Engineer: A phenylalanine sits among leucines and methionines on one helix of our target, a bacterial response regulatory domain-containing protein.

The target sequence is MAQDAAANDTTLPATVLVVEDDVLLRMFAVEMIEEAGFRVIEAPDADAAIRVLEARNDIRIIFTDIDMPGSMNGLKLAHAVANRWPPIRIIATSGHFRIGERDLPDGGRFIPKPYRQHQIIGALTEFANPRSAFGGR

The starting minibinder is PSPEQLARRQARFPNYAAFLAEELRDSTPAEARAKFKAGFAEFLRTDDPEPGDLETIKEMFDTLLEQVIDLIKAAQQ

Computed backbone of the complex, before any changes:
Amino acid sequence: MAQDAAANDTTLPATVLVVEDDVLLRMFAVEMIEEAGFRVIEAPDADAAIRVLEARNDIRIIFTDIDMPGSMNGLKLAHAVANRWPPIRIIATSGHFRIGERDLPDGGRFIPKPYRQHQIIGALTEFANPRSAFGGR
Amino acid sequence: PSPEQLARRQARFPNYAAFLAEELRDSTPAEARAKFKAGFAEFLRTDDPEPGDLETIKEMFDTLLEQVIDLIKAAQQ
Repeated sequence: MAQDAAANDTTLPATVLVVEDDVLLRMFAVEMIEEAGFRVIEAPDADAAIRVLEARNDIRIIFTDIDMPGSMNGLKLAHAVANRWPPIRIIATSGHFRIGERDLPDGGRFIPKPYRQHQIIGALTEFANPRSAFGGR
Repeated sequence: PSPEQLARRQARFPNYAAFLAEELRDSTPAEARAKFKAGFAEFLRTDDPEPGDLETIKEMFDTLLEQVIDLIKAAQQ
């Protein structure tokens, strides 16, 4: 709520919410994304991710594994985010061959597993560009 | 890795270890090591990390595994 002209300062690193239920996958995603210069908040499931989003206003990008088990998987999470926090950009990953970018909300990015570090960092860097009309809203 | 990144890693690892130790709470230390190593082998097949990153990844894995085993042993005393 203490938003002023200085709060829009682009010198702060973009904050990425990493949503992944597998601790090893989540740990390595966090390491990769922080090494690229982003701030990271992590969540082990969609319910925790929603609680983070409800408590914060600085999340700019979500990186989520669609393959999470449970009643709300990463795809449902992506659609909930697009409905409730439309400026937030969405990157999703999956190893299932039936899921792709057209299953995501408009503007979401899909990266199939297995992936290389540069694919994820490239998408994050593109989304963090303050000149993007959709991401910068 | 930078000193700041190492410090953030050190701050996060106990939480990762506690989560894994809870998942493995019914395992002996030997069983937990086997399950942990099998999970890591699956991670390597899924994530396909660059060859130049493997030493760092293995170091992180070994550090995490030791913390998990310590927690399991402590809980079983």

Analyst: All the structures and binding effects we discuss are computed, not measured. Each trial is compared with the parent, the best design so far.

Engineer: Binder F19, on helix 1, grazes target V23. True or false: F19→E changes predicted binding very little.

Analyst: False; it improves greatly, and this becomes the parent. E19 rests against target V23 and forms a salt bridge with R26. That charge pairing, which phenylalanine cannot offer, probably explains the gain.

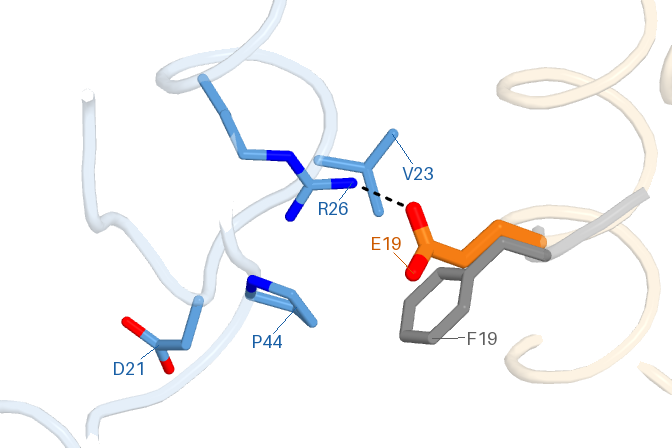
F19→E, with the old side chain gray, the new one orange, and target D21, V23, R26 and P44 blue. Each close-up shows one of several predicted models, with close polar atoms joined by dashes; a bond that most other predictions lack is treated as absent in the text.

Engineer: Binder F43, on helix 2, lies against target F28. Is the F43→L variant a weaker or stronger partner?

Analyst: Apparently neither, by prediction, so the parent stays. Leucine touches target L25 and F28, suggesting this greasy patch does not require an aromatic ring.

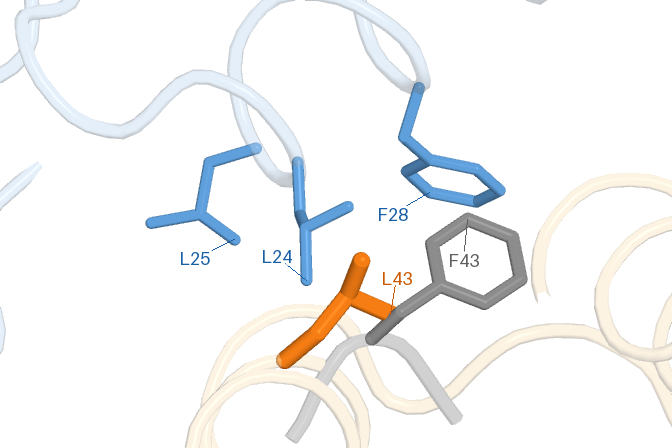
F43→L beside target L24, L25 and F28.

Engineer: Binder M60, on helix 3, meets target F28 and E31. Would M60→W disrupt binding?

Analyst: Yes, modelled binding weakens. Tryptophan keeps only target E31, and binder R9 loses its packing there. A rigid ring may fit less well than flexible methionine.

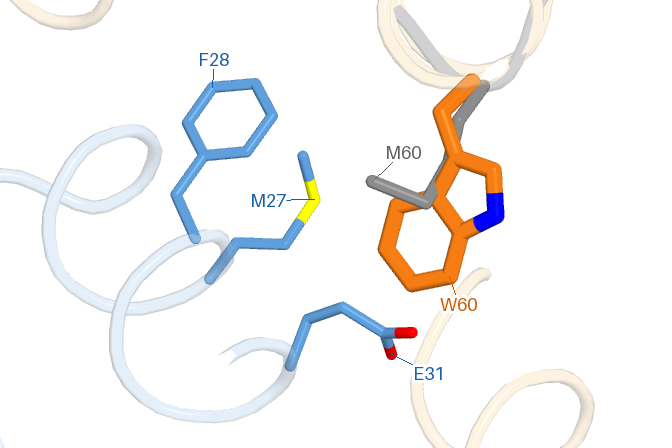
M60→W beside target M27, F28 and E31.

Engineer: Binder L64, on helix 3, touches target M27. True or false: L64→Y makes little difference.

Analyst: False; predicted binding deteriorates. Tyrosine still touches target M27, and binder L20 gains target L24, so the contacts do not explain the loss.

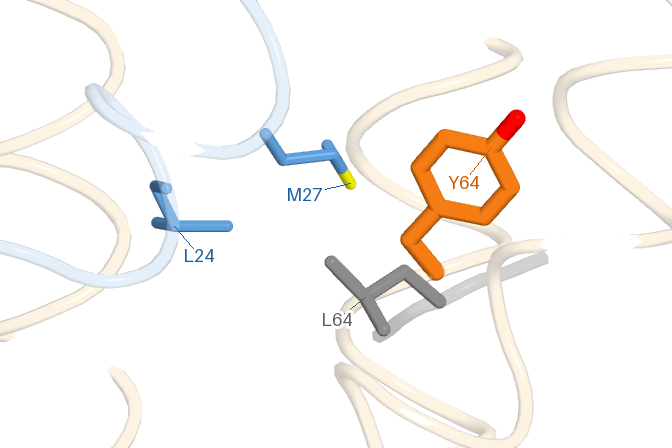
L64→Y near target L24 and M27.

Engineer: Binder R12 touches target V30 and bridges to E34 and E42, binder F36 meets target L24, and binder M60 meets target F28 and E31. Is R12→K + F36→D + M60→Y weaker or stronger?

Analyst: Far weaker, the prediction suggests, with no reliable placement of the binder to read contacts from. Disturbed salt bridges or a charge beside leucine could contribute, but no change is isolated.

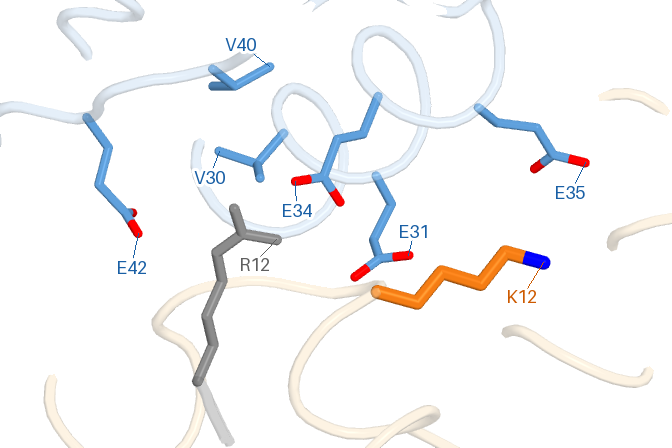
R12→K, with the variant laid onto the parent's pose, near target V30, E34 and E42.

Engineer: Binder Y16, on helix 1, contacts target V23 and M27 and hydrogen-bonds to E42. Would Y16→W disrupt binding?

Analyst: No, computed binding looks undisturbed. Tryptophan keeps those contacts and adds target V30, apparently filling the same role as a ring that donates a hydrogen bond. The parent keeps tyrosine.

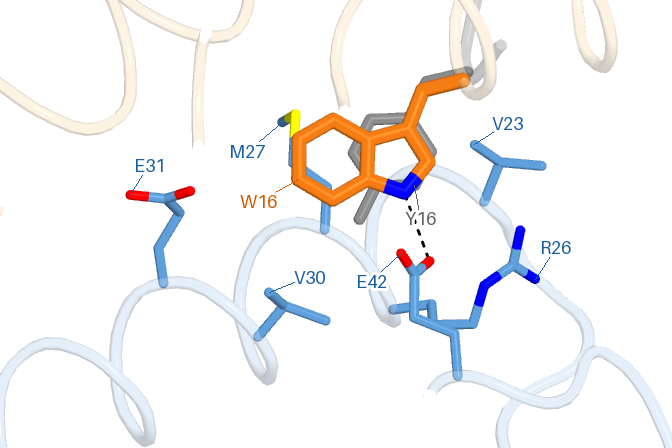
Y16→W among target V23, M27, V30 and E42.

Engineer: Back to binder F43, against target F28. True or false: F43→M changes binding very little.

Analyst: True, as modelled. Methionine reaches target L25 and F28, as leucine does, so several hydrophobic shapes seem acceptable.

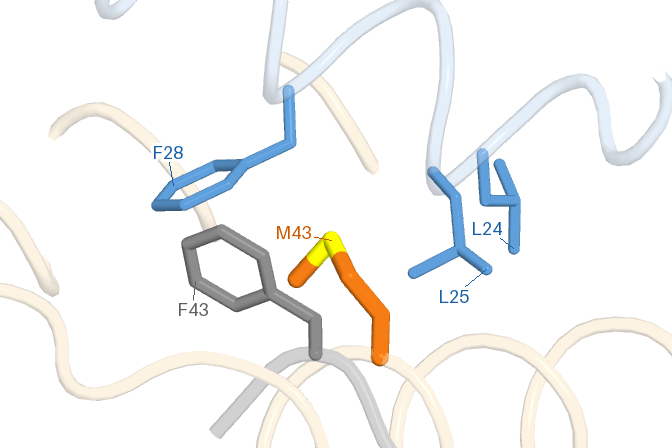
F43→M beside target L24, L25 and F28.

Engineer: Binder Q5, early in helix 1, lies against target E34 and E35. Is Q5→E a weaker or stronger partner?

Analyst: Much weaker, it appears from the prediction. E5 puts a negative charge near target E35. Repulsion likely outweighs the new salt bridge from binder R9 to that same residue.

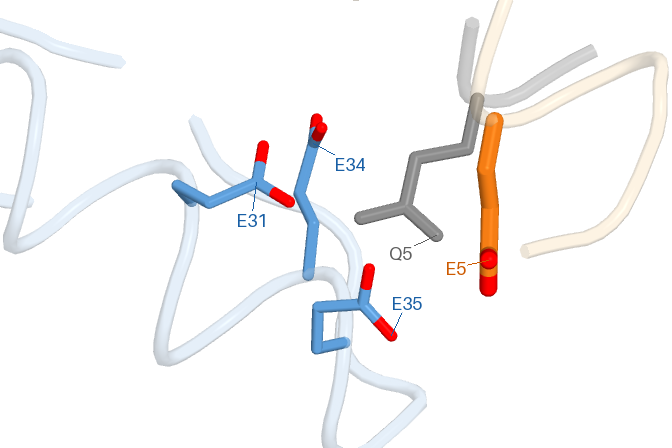
Q5→E facing target E31, E34 and E35.

Engineer: Besides that glutamine, binder F61 grazes target L24, and binder L64 meets target M27. Would Q5→N + F61→S + L64→S disrupt binding?

Analyst: Yes, predicted binding falls sharply. N5 hydrogen-bonds to the backbone of target E34, but the serines hardly reach the target, and binder I57 loses target F28. Stripping hydrophobic bulk from helix 3 is a plausible cause, though the effects cannot be separated.

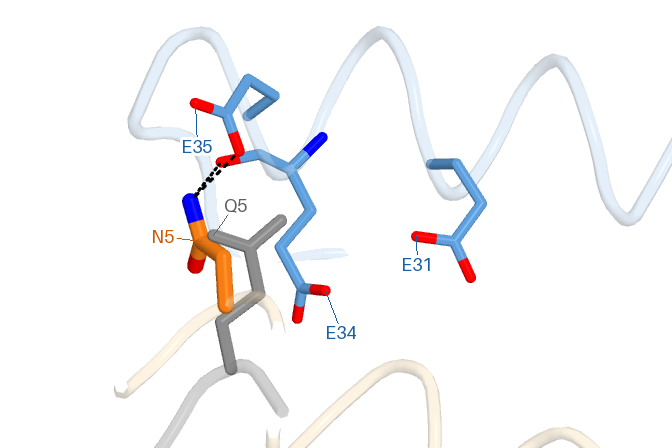
Q5→N facing target E31, E34 and E35.

Engineer: Binder D47, in the loop after helix 2, hydrogen-bonds to target Q117. True or false: D47→V matters little.

Analyst: False; computed binding improves, giving a new parent. Valine settles against target F28 and Y115, binder D48 pairs backbones with target Y115, and binder D53 hydrogen-bonds to target Q117. A nonpolar side chain probably suits those rings and helps seat the loop.

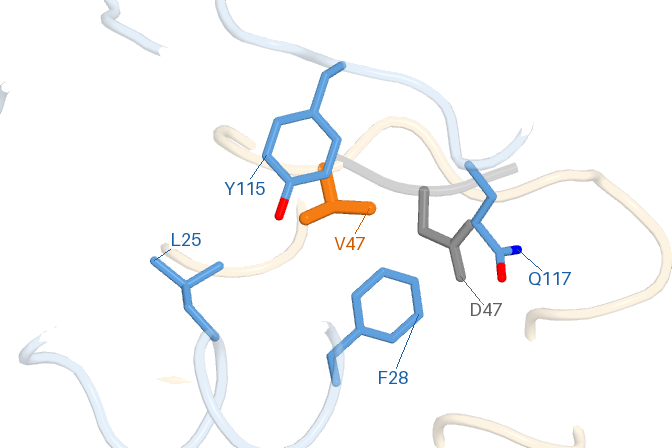
D47→V among target L25, F28, Y115 and Q117.

Engineer: Binder R9 bridges to target E31, binder L20 touches target V23, and binder F43 now covers target L24, L25 and F28. Is R9→I + L20→R + F43→I weaker or stronger?

Analyst: Far weaker, by prediction. All three keep their packing partners, but the bridge to target E31 goes, as does binder R8's to target E34. Lost charge pairs and an arginine beside valine may both hurt; no single change can be blamed.

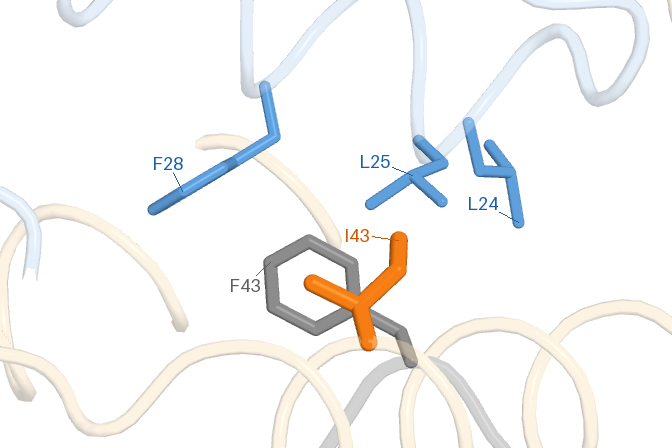
F43→I beside target L24, L25 and F28.

Engineer: Binder T46 ends helix 2, touching target L25 and K113 and pairing backbones with Y115. Would T46→L disrupt binding?

Analyst: No, expected binding holds level. Leucine keeps the same contacts, perhaps because a backbone hydrogen bond depends little on the side chain.

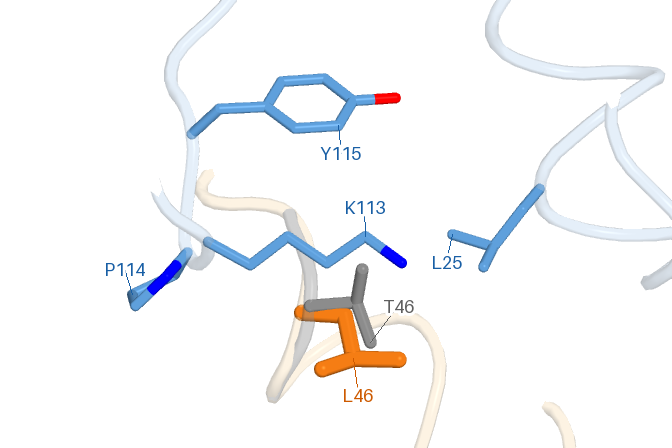
T46→L near target L25, K113, P114 and Y115.

Engineer: Binder F36 touches target L24, binder D48 bridges to target R116 beside its backbone pairing, and binder D53 bonds to target Q117. True or false: F36→M + D48→Q + D53→M changes little.

Analyst: False; predicted binding improves, and all three pass into the parent. M36 has no steady target contact. Q48 hydrogen-bonds to target R116 and pairs backbones with Y115 and Q117. M53, on helix 3, spreads across target F28, E31, M32, E35 and Q117. These gains may outweigh binder F13, F61 and L64 easing off target M27, but the credit belongs to the set.

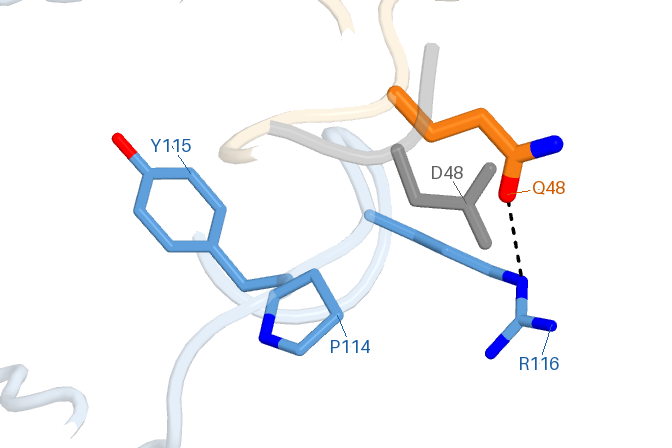
D48→Q alongside target P114, Y115 and R116.

Engineer: Binder E23, on helix 1, only brushes target V23. Is E23→L a weaker or stronger partner?

Analyst: Apparently neither, as computed. Leucine finds no lasting contact, so the position probably lies outside the working interface.

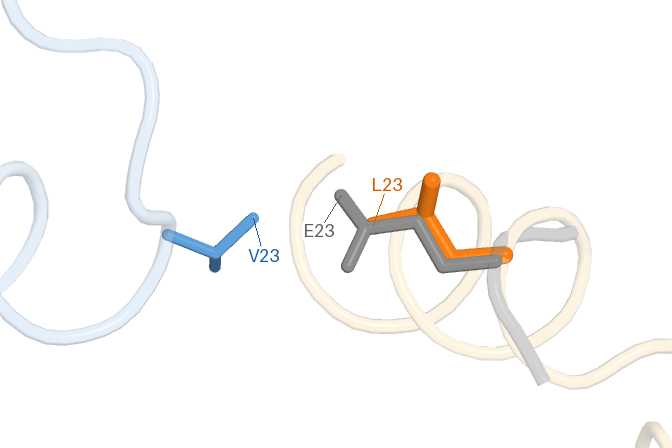
E23→L near target V23.

Engineer: Binder L64 now just skims target L24 and M27. Would L64→K disrupt binding?

Analyst: Yes, predicted binding declines. Lysine lies against target M27, while binder F40 shifts from target L24 to F28. A charge at this hydrophobic edge may be costly.

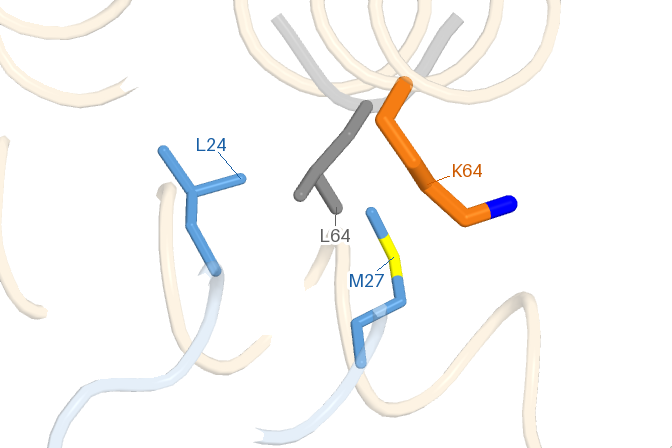
L64→K near target L24 and M27.

Engineer: Binder T46 still touches target L25 and K113. True or false: T46→E changes binding very little.

Analyst: True, in the prediction. Glutamate keeps the backbone bond to target Y115 and adds a salt bridge to K113. The cost of taking those charges out of water may cancel the benefit.

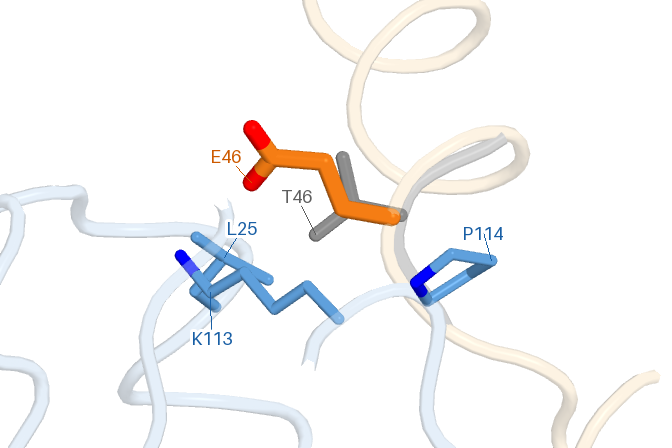
T46→E near target L25, K113 and P114.

Engineer: Binder Y16 bonds to target E42, binder F43 covers target L24, L25 and F28, and binder I57 meets target M27, F28 and E31. Is Y16→F + F43→V + I57→Y weaker or stronger?

Analyst: Weaker, as modelled. F16 lacks the hydroxyl for that bond, V43 keeps its partners, and Y57 retains only target F28, which binder V47 loses. Either the missing bond or the altered packing could be responsible.

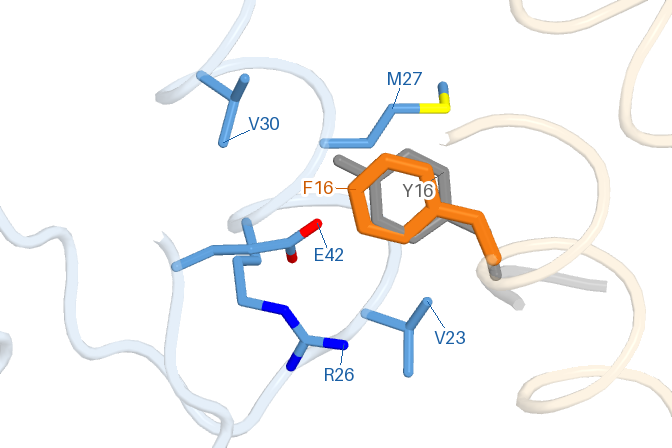
Y16→F among target V23, M27 and E42.

Engineer: Binder Q5 now rests on target E34. Would Q5→V disrupt binding?

Analyst: No, predicted binding looks unaffected. Valine scarcely reaches target E34, suggesting that glutamine's contact contributes little.

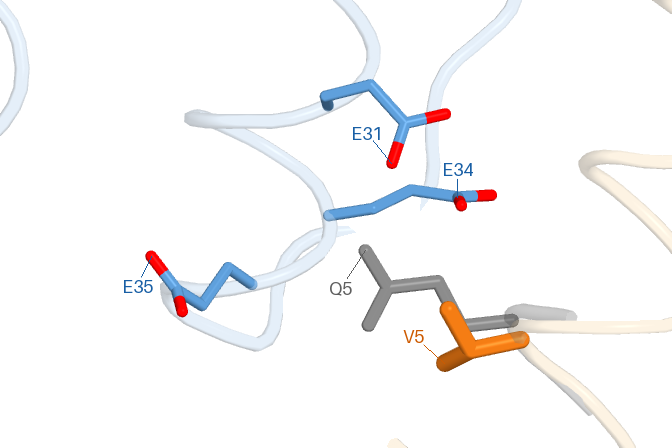
Q5→V facing target E31, E34 and E35.

Engineer: Binder Y16 lies over target V23 and M27 and bonds to E42. True or false: Y16→E makes little difference.

Analyst: False; computed binding deteriorates greatly. Glutamate keeps target V23 but loses M27 and the hydrogen bond, and brings a like charge near E42. Lost packing and repulsion probably combine.

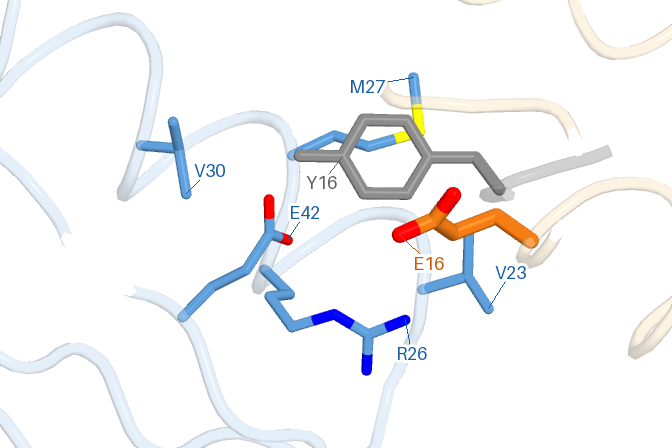
Y16→E among target V23, M27 and E42.

Engineer: Which design ranks best overall?

Analyst: The one carrying F19→E + F36→M + D47→V + D48→Q + D53→M, predicted to bind far better than the start, with a confidently modelled interface.

Its sequence is PSPEQLARRQARFPNYAAELAEELRDSTPAEARAKMKAGFAEFLRTVQPEPGMLETIKEMFDTLLEQVIDLIKAAQQ

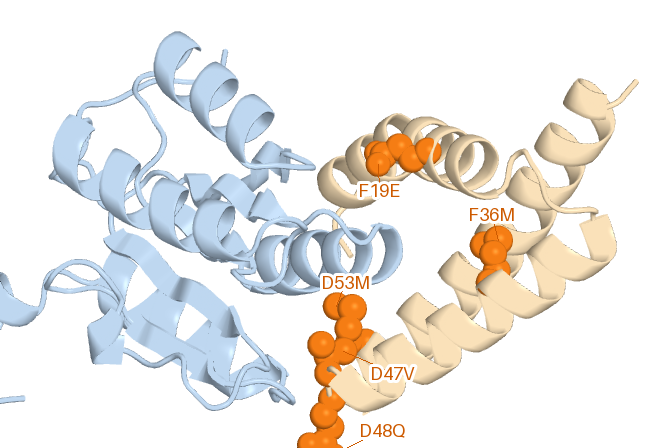
The whole final complex, with the target pale blue, the binder pale orange and side chains that differ from the start as orange spheres.

Engineer: What does this target want from a binder?

Analyst: The predictions favor hydrophobic cover around target F28, supplied by binder F43, V47, P49, M53 and I57, with binder M60 on neighboring target M27 and E31. Binder position 43 also accepts leucine or methionine. Binder positions 46 and 48 hold target Y115 through their backbones, and 46 tolerates varied side chains.

Along helix 1, they favor complementary charges: binder E19 against target R26, and binder R8, R9 and R12 against the acidic patch of target E31, E34 and E42. Binder position 16 does best with an aromatic hydrogen-bond donor, tyrosine or tryptophan. They disfavor glutamate at binder positions 5 and 16, where it faces target acids, as well as tryptophan at 60 and lysine or tyrosine at 64.